# Fitting an antibody to a bacterial GIY-YIG domain

The starting design is an antibody Fv that sits along a strand of its target, a bacterial GIY-YIG domain-containing protein, and reaches onto nearby helices. All structures and binding effects here come from computation, not experiment.

Target: MKRRSDRNYVLYSVTCSDTGDFYIGLTVATGRAFLRSVKVRWQKHVSRAYRENKAWAFCDFLRNNADADFRYEVIEVIRGRKNAYQRERELIAEFEPTLNTF

Starting design: VH: EVQLLESGGGLVQPGGSLRLSCGASGFSSDSNLISWVRQAPQKGLEWVSGIFDLIGRTNYADSVKGRFTISRDNSRNTVYLQMNSLRAEDTAIYYCAKKTLEEVNGIPFEVWDPWGQGTLVTVSS VL: DIVMTQSPDSLAVSLGERATINCKSSQSRLNSDYKNQYLAWYQQKPGQPPKVLISWVSIRLSGVPDRFSGSGSGTDFTLTINSLQAEDVAVYFCQQSHLLSATFGQGTRLEIK

Predicted structure:
């Protein structure tokens, strides 16, 4: 591989324990704090959804499940940005996560 | 630290059923892919089935599709392998193994560690 | 599906010498940039579960002696044991995996000559 500046990316899931609804996302892996990176990325996604009002059903889901236990799982580590985005699309098509359709 | 312990192996006749359990102790929050891998006497390793603990997605080797079902309990502390329509060629030591994320010098990577000690399934008349 | 073929099936090497075990995948991982990320090597001693030595082609796990190294890309991968020790007598397996599936090589038995 010749891409010396390629980073490692984490494909992750966030699952609402009460409903089983889940989201698949992607973030840059930052050292030993993999789970923290996932949590930060999820929090940004949630904040953006509320601020931009782009995903009304998603915001309703969050309001209806405000006290829910959201669990985080690392699915894969992928090297390279192009590879990671391609892999994300493949996983979303294969797993059909319910929270990505918002 | 995570430790895995398999149980539920035994002697069964062809066409019979067994349910294996893979119990986890300790804590791991990085990745929750659990796999069953079997090893027939004096043979190599064969991956059998896997499950993502939280999202519940599963897959199976062609040799066991339709006969084996991988699942987990509500607590997510135990993974099961329900084995139906057992055949002589299913005779093996069955291991469970967990895929986790590890790090060496700031570089994250996937690894299948830990493995359990295995449980023996013998399918014989 | 993917078949992993190891060579040789068995190998005898003198103490202190280099042992080399090869693993070949039936499908090139170079045809997809992300798919050659997971290739692992395992050591198995009688009566024990497999123990991972190397993951992601070349990353040696903590506690594994530095005489073990892995290399390769595409379809061809190698485990090298420099300066063979008596405790290295075991069966060695290569493994590829992709998400919810995996395939192991048939194994290579390593003995002291």
């Amino acid at each position: 591989m010749k891409r010396r500046s390629d980073r490692n990316y984490v494909l992750y899931s966030v699952t609402c324990s009460d409903t089983g609804d889940f989201y698949i996302g992607l973030t840059v892996a930052t050292g030993r704090a993999f789970l923290r990176s996932v949590k930060v990325r999820w929090q940004k996604h949630v904040s953006r959804a509320y601020r931009e009002n782009k995903a009304w059903a998603f915001c309703d889901f969050l309001r209806n499940n405000a006290d829910a236990d959201f669990r985080y799982e690392v699915i894969e580590v992928i090297r390279g940005r192009k590879n990671a985005y391609q892999r994300e699309r493949e996983l979303i098509a294969e797993f059909e996560p319910t929270l990505n359709t918002f | 630290e995570v430790q895995l312990l398999e149980s539920g192996g035994g002697l069964v006749q062809p066409g019979g059923s067994l349910r294996l359990s893979c119990g986890a102790s300790g804590f791991s929050s990085d990745s929750n892919l659990i796999s069953w891998v079997r090893q027939a006497p004096q043979k190599g390793l064969e991956w059998v089935s896997g499950i993502f603990d939280l999202i519940g997605r599963t897959n199976y080797a062609d040799s066991v599709k339709g006969r084996f079902t991988i699942s987990r309990d509500n607590s997510r502390n135990t993974v099961y392998l329900q084995m139906n329509s057992l055949r002589a060629e299913d005779t093996a030591i069955y291991y469970c193994a967990k895929k986790t994320l590890e790090e060496v010098n700031g570089i994250p990577f996937e690894v299948w560690d830990p493995w359990g000690q295995g449980t023996l399934v013998t399918v014989s008349s | 599906d993917i078949v992993m073929t190891q060579s040789p099936d068995s190998l005898a090497v003198s103490l202190g010498e280099r042992a080399t075990i090869n693993c070949k995948s039936s499908q090139s991982r170079l045809n997809s940039d992300y798919k050659n990320q997971y290739l692992a090597w395992y050591q198995q001693k009688p009566g024990q579960p497999p123990k991972v030595l190397i993951s992601w082609v070349s990353i040696r796990l903590s506690g594994v002696p530095d005489r073990f190294s892995g290399s390769g890309s595409g379809t061809d991968f190698t485990l090298t044991i420099n300066s063979l020790q008596a405790e290295d007598v075991a069966v060695y397996f290569c493994q590829q995996s992709h998400l919810l599936s995996a395939t192991f090589g048939q194994g290579t038995r390593l003995e002291i000559k």

Binder residues are marked HC (heavy chain) or LC (light chain) and numbered sequentially along each chain; unmarked residues are the target's. The heavy loops follow the Arg71–Arg79 strand and touch Arg32, Phe34 and Phe95. The light loops cover the strand's end and the helix carrying Arg87 and Leu91. Each step changes the parent, the best design so far.

## The light chain and the helix

HC Lys99 hydrogen-bonds to the Ile75 backbone, while LC Tyr34 rests on Ile78, Asn83 and Arg87 and hydrogen-bonds to Glu90. What do HC Lys99→Met and LC Tyr34→Trp do to predicted affinity?

They lower it, and the parent stays. No reliable pose emerges, but losing the hydrogen-bonding amine and hydroxyl may be the cost.

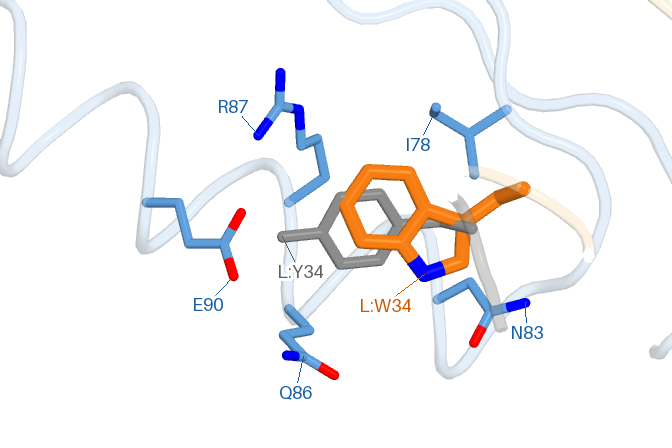
LC Tyr34→Trp beside Ile78, Arg87 and Glu90, with the old side chain gray, the new one orange and target residues blue. Only one of the repeated predictions is pictured each time, with dashes for its possible hydrogen bonds; the description keeps to bonds found in a majority of the models.

HC Glu103 forms a salt bridge with Arg32, LC Asp33 grazes Asn83, LC Tyr34 bonds to Glu90, and LC Leu99 lies against Glu76 and Leu91. Judge HC Glu103→Asn with LC Asp33→Glu, LC Tyr34→Trp and LC Leu99→Gly: does modelled binding drop?

Yes, sharply. The variant cannot be placed with confidence; giving up both a charge pair and leucine's packing is a plausible cause.

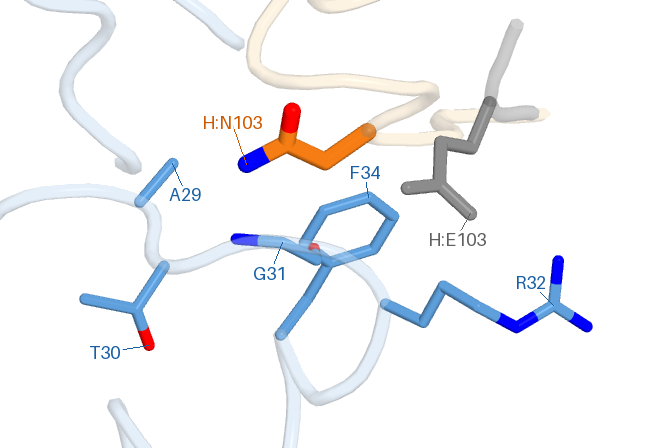
HC Glu103→Asn near Arg32 and Phe34, laid onto the parent's pose.

HC Asp30 makes a backbone-to-backbone hydrogen bond with Val74, and LC Leu99 covers Glu76 and Leu91. Would you regret ordering HC Asp30→Glu with LC Leu99→Asp?

Probably, since predicted binding worsens. HC Glu30 only brushes Tyr72 and Glu73. LC Asp99 gains a salt bridge with Arg87 but sits near Glu94, and HC Asp53 now lies close to Glu73. Repulsion between acids may outweigh the new bridge.

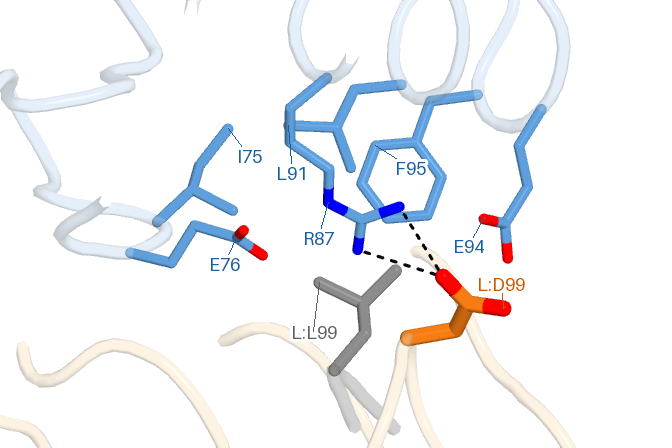
LC Leu99→Asp among Arg87, Leu91 and Glu94.

## Around Leu91 and Phe95

HC Ile55 touches Phe22 and Phe95, and HC Arg57 bonds to the Phe95 backbone. HC Leu101 meets Phe34, Val74 and Val77, while LC Gln37 leans on Arg79. Would HC Ile55→Lys, HC Arg57→Tyr, HC Leu101→Glu and LC Gln37→Asp leave binding unaffected?

No, it is predicted to fall steeply. The new contacts are uncertain, but charged side chains probably suit these hydrophobic patches poorly.

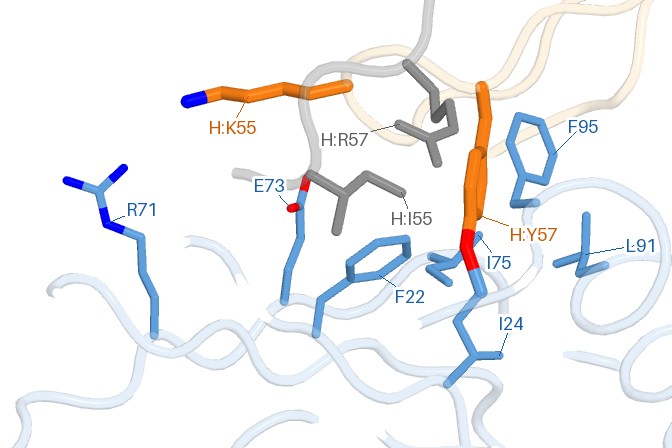
HC Arg57→Tyr and HC Ile55→Lys beside Phe22 and Phe95.

HC Phe52 spans Glu73, Ile75 and Phe95, and LC Trp56 rests on Val77. Where does a variant with HC Phe52→Lys and LC Trp56→Lys stand relative to the parent?

Behind it in computed binding, with no dependable pose. Flexible, charged lysines likely cannot replace broad aromatic faces.

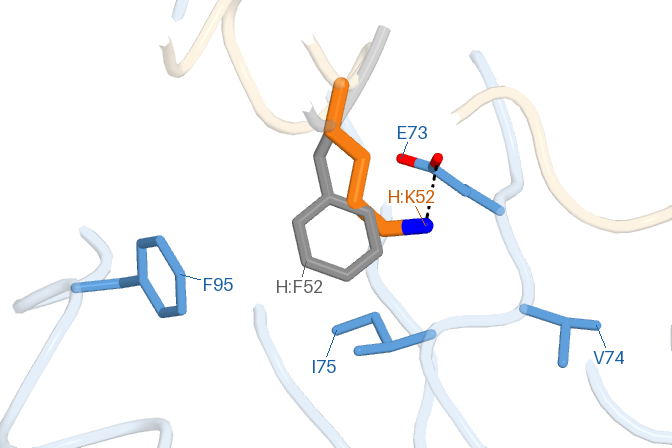
HC Phe52→Lys near Glu73, Ile75 and Phe95.

HC Ser29 skims Leu35 and Tyr72, while LC Leu99 sits against Glu76 and Leu91. What do HC Ser29→Val and LC Leu99→Arg do to expected affinity?

They lower it greatly. The geometry is unresolved, though a long, positive arginine may fit badly beside Leu91 and Arg87.

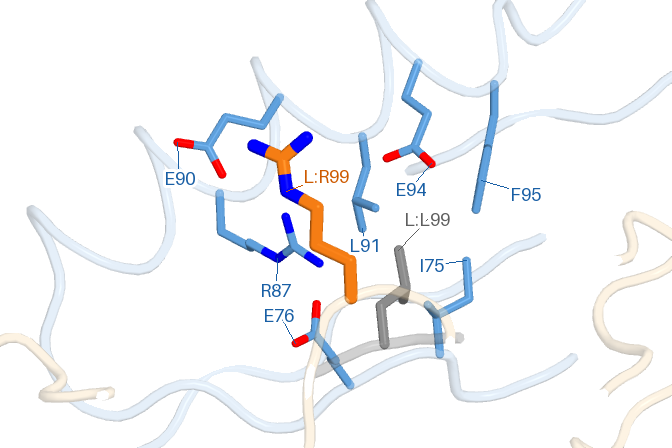
LC Leu99→Arg near Glu76, Arg87 and Leu91, laid onto the parent's pose.

This step revisits HC Ser29 by Tyr72, HC Phe52 on Ile75 and Phe95, and LC Leu99 on Leu91, adding HC Asn32, which touches Glu73. With HC Ser29→Tyr, HC Asn32→Ile, HC Phe52→Leu and LC Leu99→Asp, does predicted binding drop?

Yes, by a wide margin. No trustworthy structure shows why, but hydrophobic packing may suffer on both chains at once.

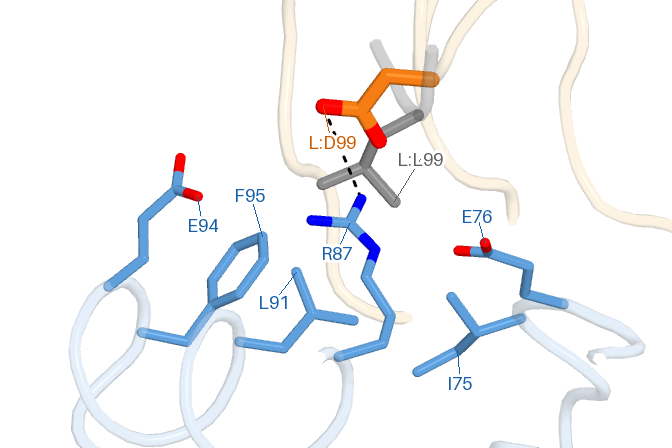
LC Leu99→Asp beside Glu76, Leu91 and Glu94.

HC Arg57 lies on Phe95 and bonds to its backbone, and LC Leu99 contacts Glu76 and Leu91. Is HC Arg57→Ile with LC Leu99→Gly an order you would regret?

Probably, as modelled binding weakens. HC Ile57 reaches Phe22 and Phe95, but LC Gly99 hardly meets the target and HC Phe52 leaves Phe95. The lost packing seems to outweigh new hydrogen bonds from LC Tyr34 and LC Gln37.

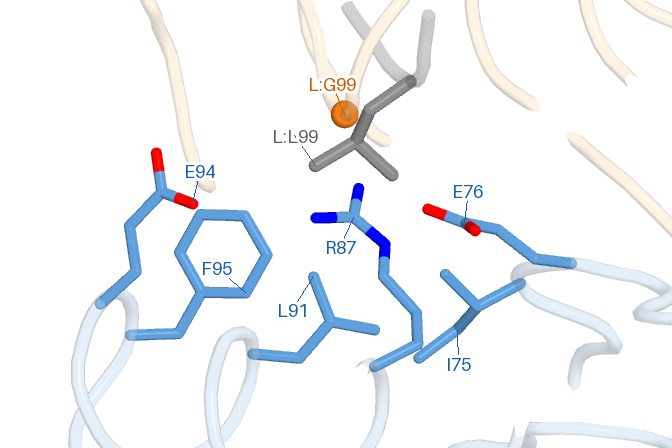
LC Leu99→Gly near Glu76, Arg87 and Leu91.

## Around Glu76 and Arg87

HC Glu110 bonds to the Val77 backbone but sits near the like-charged Glu76. LC Tyr34 lies along the helix, bonded to Glu90. Is it true that HC Glu110→Arg and LC Tyr34→Val leave binding alone?

No, predicted binding plunges, and the pose is uncertain. Arginine looks complementary to Glu76, but its bulk, or the loss of tyrosine's contacts, may override that attraction.

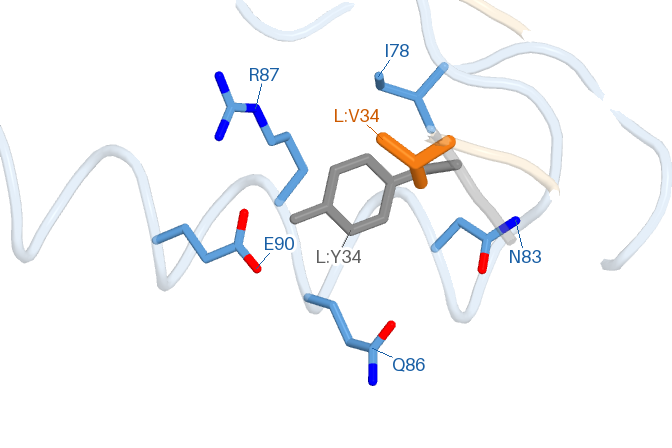
LC Tyr34→Val beside Asn83, Arg87 and Glu90.

HC Leu54 touches Arg71 and Glu73, HC Arg57 holds Phe95, HC Glu110 neighbours Glu76, and LC His98 just reaches Arg87. Where do HC Leu54→Phe, HC Arg57→Ile, HC Glu110→Leu and LC His98→Tyr put the design relative to the parent?

Ahead in predicted binding, so all four swaps carry forward. HC Phe54 adds contact with Tyr72, HC Ile57 stays on Phe95, HC Leu110 settles against Val74 and Glu76, and LC Tyr98 lies against Arg87 and hydrogen-bonds to it. Broader packing and relief of charge repulsion are likely reasons, though no swap can be credited alone.

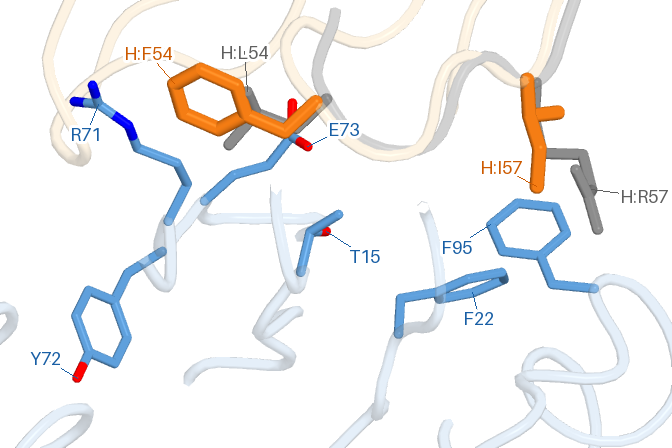
HC Leu54→Phe and HC Arg57→Ile with Arg71, Tyr72, Glu73 and Phe95.

## The Gly31–Phe34 patch

In this parent, HC Glu103 touches Gly31 and Arg32, bonding to the latter's backbone, and LC Tyr38 bonds to the Val77 backbone. What do HC Glu103→Leu and LC Tyr38→Glu do to computed affinity?

Nothing meaningful, so the parent stays. HC Leu103 still touches Arg32, HC Pro108 gains Ala29, and LC Glu38 sits near the acidic Glu76. These contacts do not clearly explain the tie.

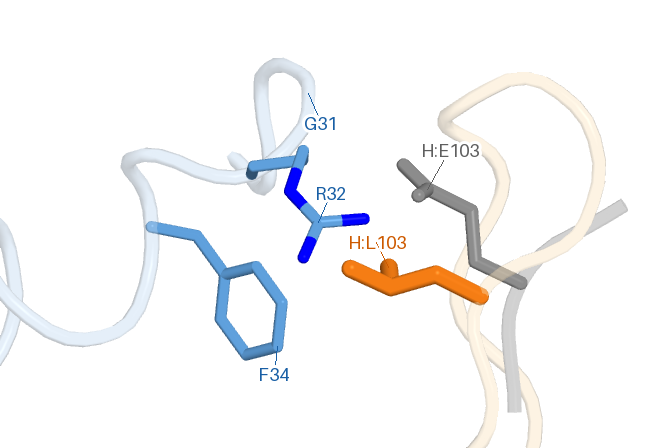
HC Glu103→Leu beside Gly31, Arg32 and Phe34.

HC Asn32 now bonds to the Val74 backbone, and HC Pro108 rests on Gly31. Judge HC Asn32→Gly with HC Pro108→Leu: does predicted binding drop?

No, it climbs, and both swaps join the parent. HC Gly32 only grazes Glu73, while HC Leu108 covers Gly31 and Phe34 and makes a backbone hydrogen bond to Asn8. Arg32 trades HC Glu103 for a salt bridge with HC Asp30 and a bond to the HC Leu101 backbone. Replacing proline frees a backbone amide and may let the loop settle, though the glycine could also contribute.

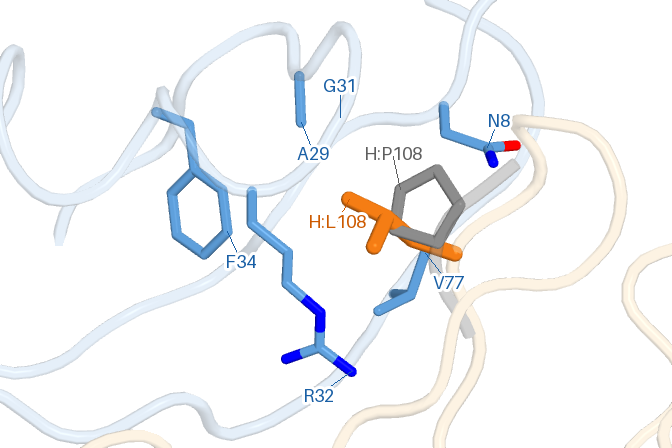
HC Pro108→Leu among Asn8, Gly31 and Phe34.

HC Leu108 holds that patch, while HC Leu33 has no lasting target contact. LC Asn36 and LC Tyr38 bond to the backbones of Arg79 and Val77, respectively. Would you regret ordering HC Leu33→Ser, HC Leu108→Asp, LC Asn36→Lys and LC Tyr38→Leu?

Probably, because expected binding declines. HC Asp108 keeps only Gly31, the other new residues make no steady contact, and Arg32 loses its recent bonds. Weaker anchoring at both patch and strand is the likely cause.

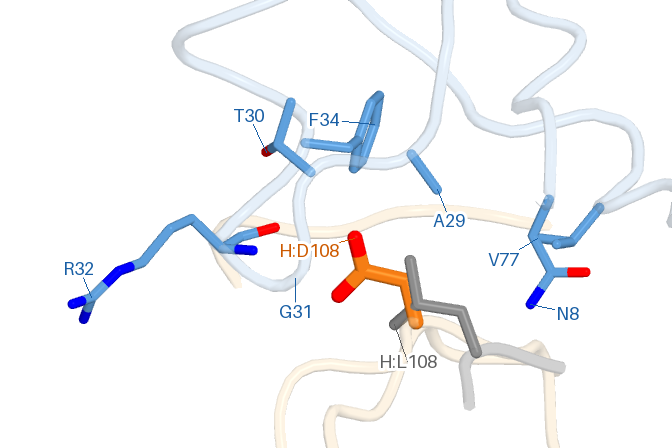
HC Leu108→Asp near Asn8, Gly31 and Phe34.

## The strand and its flanks

HC Asp30 pairs with Arg32, HC Phe54 covers Thr15 and Arg71 through Glu73, HC Leu110 meets Val74 and Glu76, and LC Tyr38 bonds to Val77. Would HC Asp30→Trp, HC Phe54→Glu, HC Leu110→Lys and LC Tyr38→Val leave binding unaffected?

No, it is predicted to drop heavily, with no clear pose. Removing a salt bridge while putting charges at packing positions may explain it.

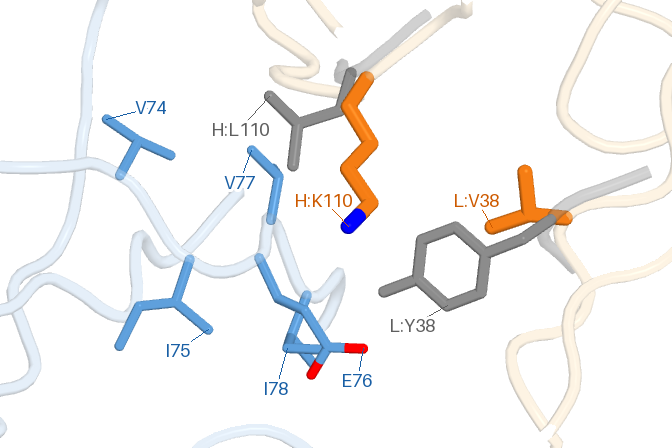
HC Leu110→Lys and LC Tyr38→Val near Val74, Glu76 and Val77, laid onto the parent's pose.

HC Ser31 bonds to the Tyr72 backbone, as LC Tyr38 does to that of Val77. Where does HC Ser31→Thr with LC Tyr38→Phe stand against the parent?

About level in modelled binding, so neither swap is kept. Both residues now merely brush the strand. Their hydrogen bonds may be dispensable, or offset as HC Leu108 presses against Asn8 and LC Tyr34 against Arg87.

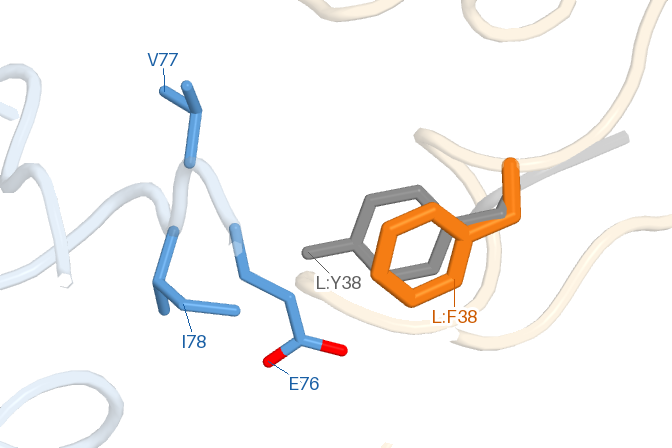
LC Tyr38→Phe beside Glu76, Val77 and Ile78.

HC Phe54 lies on the strand, HC Ile55 on Phe22 and Phe95, and HC Leu108 on Gly31 and Phe34, while HC Phe109 skims Val77. What do HC Phe54→Tyr, HC Ile55→Gly, HC Leu108→Phe and HC Phe109→Gly do to predicted affinity?

They cut it severely. No firm pose results; the glycines may strip packing and loosen both loops, or the larger side chains may not fit.

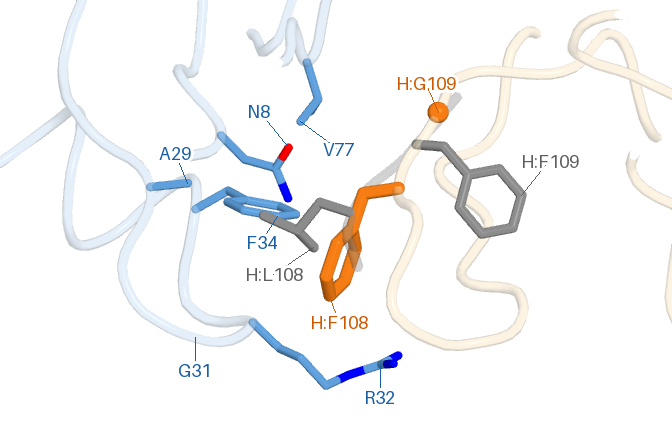
HC Leu108→Phe and HC Phe109→Gly near Gly31, Phe34 and Val77.

HC Gly32 scarcely reaches Glu73, while HC Phe52 spans Glu73, Ile75 and Phe95. Judge HC Gly32→Ile with HC Phe52→Leu: does computed binding drop?

Yes, it does. HC Ile32 gains contact from Glu73 to Ile75, but HC Leu52 only grazes Phe95. HC Asp53 and HC Ile55 lose their backbone bonds to Glu73, suggesting that the added bulk or the missing ring unseats their loop.

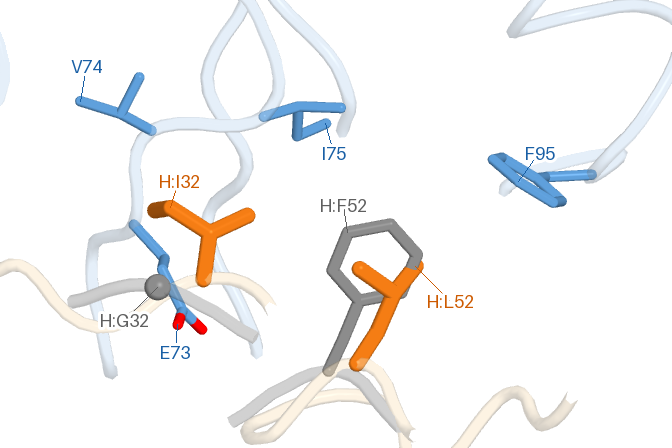
HC Phe52→Leu and HC Gly32→Ile with Glu73, Ile75 and Phe95.

HC Glu103 now lightly touches Gly31 and Arg32, and LC Tyr98 rests on and bonds to Arg87. Would you regret ordering HC Glu103→Arg with LC Tyr98→Gly?

Probably, for predicted binding is far weaker. The pose is unreliable, but glycine gives up the hold on Arg87, and the new arginine may repel Arg32.

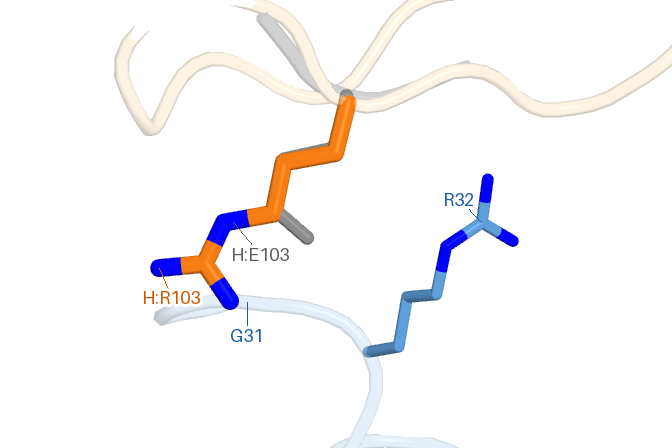
HC Glu103→Arg near Gly31 and Arg32, laid onto the parent's pose.

## The whole interface

The best design combines HC Asn32→Gly, HC Leu54→Phe, HC Arg57→Ile, HC Pro108→Leu, HC Glu110→Leu and LC His98→Tyr. It is predicted to bind far better than the start, with moderate confidence in the modelled interface.

Final design: VH: EVQLLESGGGLVQPGGSLRLSCGASGFSSDSGLISWVRQAPQKGLEWVSGIFDFIGITNYADSVKGRFTISRDNSRNTVYLQMNSLRAEDTAIYYCAKKTLEEVNGILFLVWDPWGQGTLVTVSS VL: DIVMTQSPDSLAVSLGERATINCKSSQSRLNSDYKNQYLAWYQQKPGQPPKVLISWVSIRLSGVPDRFSGSGSGTDFTLTINSLQAEDVAVYFCQQSYLLSATFGQGTRLEIK

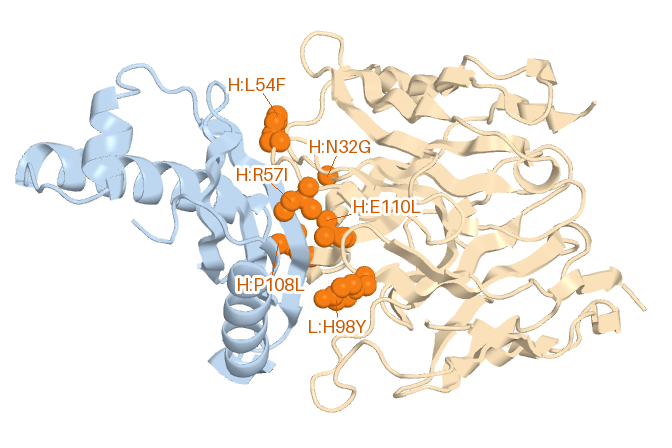
The final complex, with the target pale blue, the binder pale orange and side chains that differ from the start as orange spheres.

The predictions favor a binder that hydrogen-bonds along the strand and covers its flanks with hydrophobic side chains. That means aromatic rings at HC 52 and HC 54 around Glu73, isoleucines at HC 55 and HC 57 on Phe95, and leucines at HC 101 and HC 108 on Phe34, HC 110 on Val74, and LC 99 on Leu91. They also favor a small residue at HC 32, an acid at HC 30 for Arg32, and tyrosine at LC 98 for Arg87. HC 31, HC 103 and LC 38 tolerate some change.

They disfavor charges or glycine at the packing positions, even where an opposite charge lies nearby. Because every step combines swaps, each single-position preference remains an inference.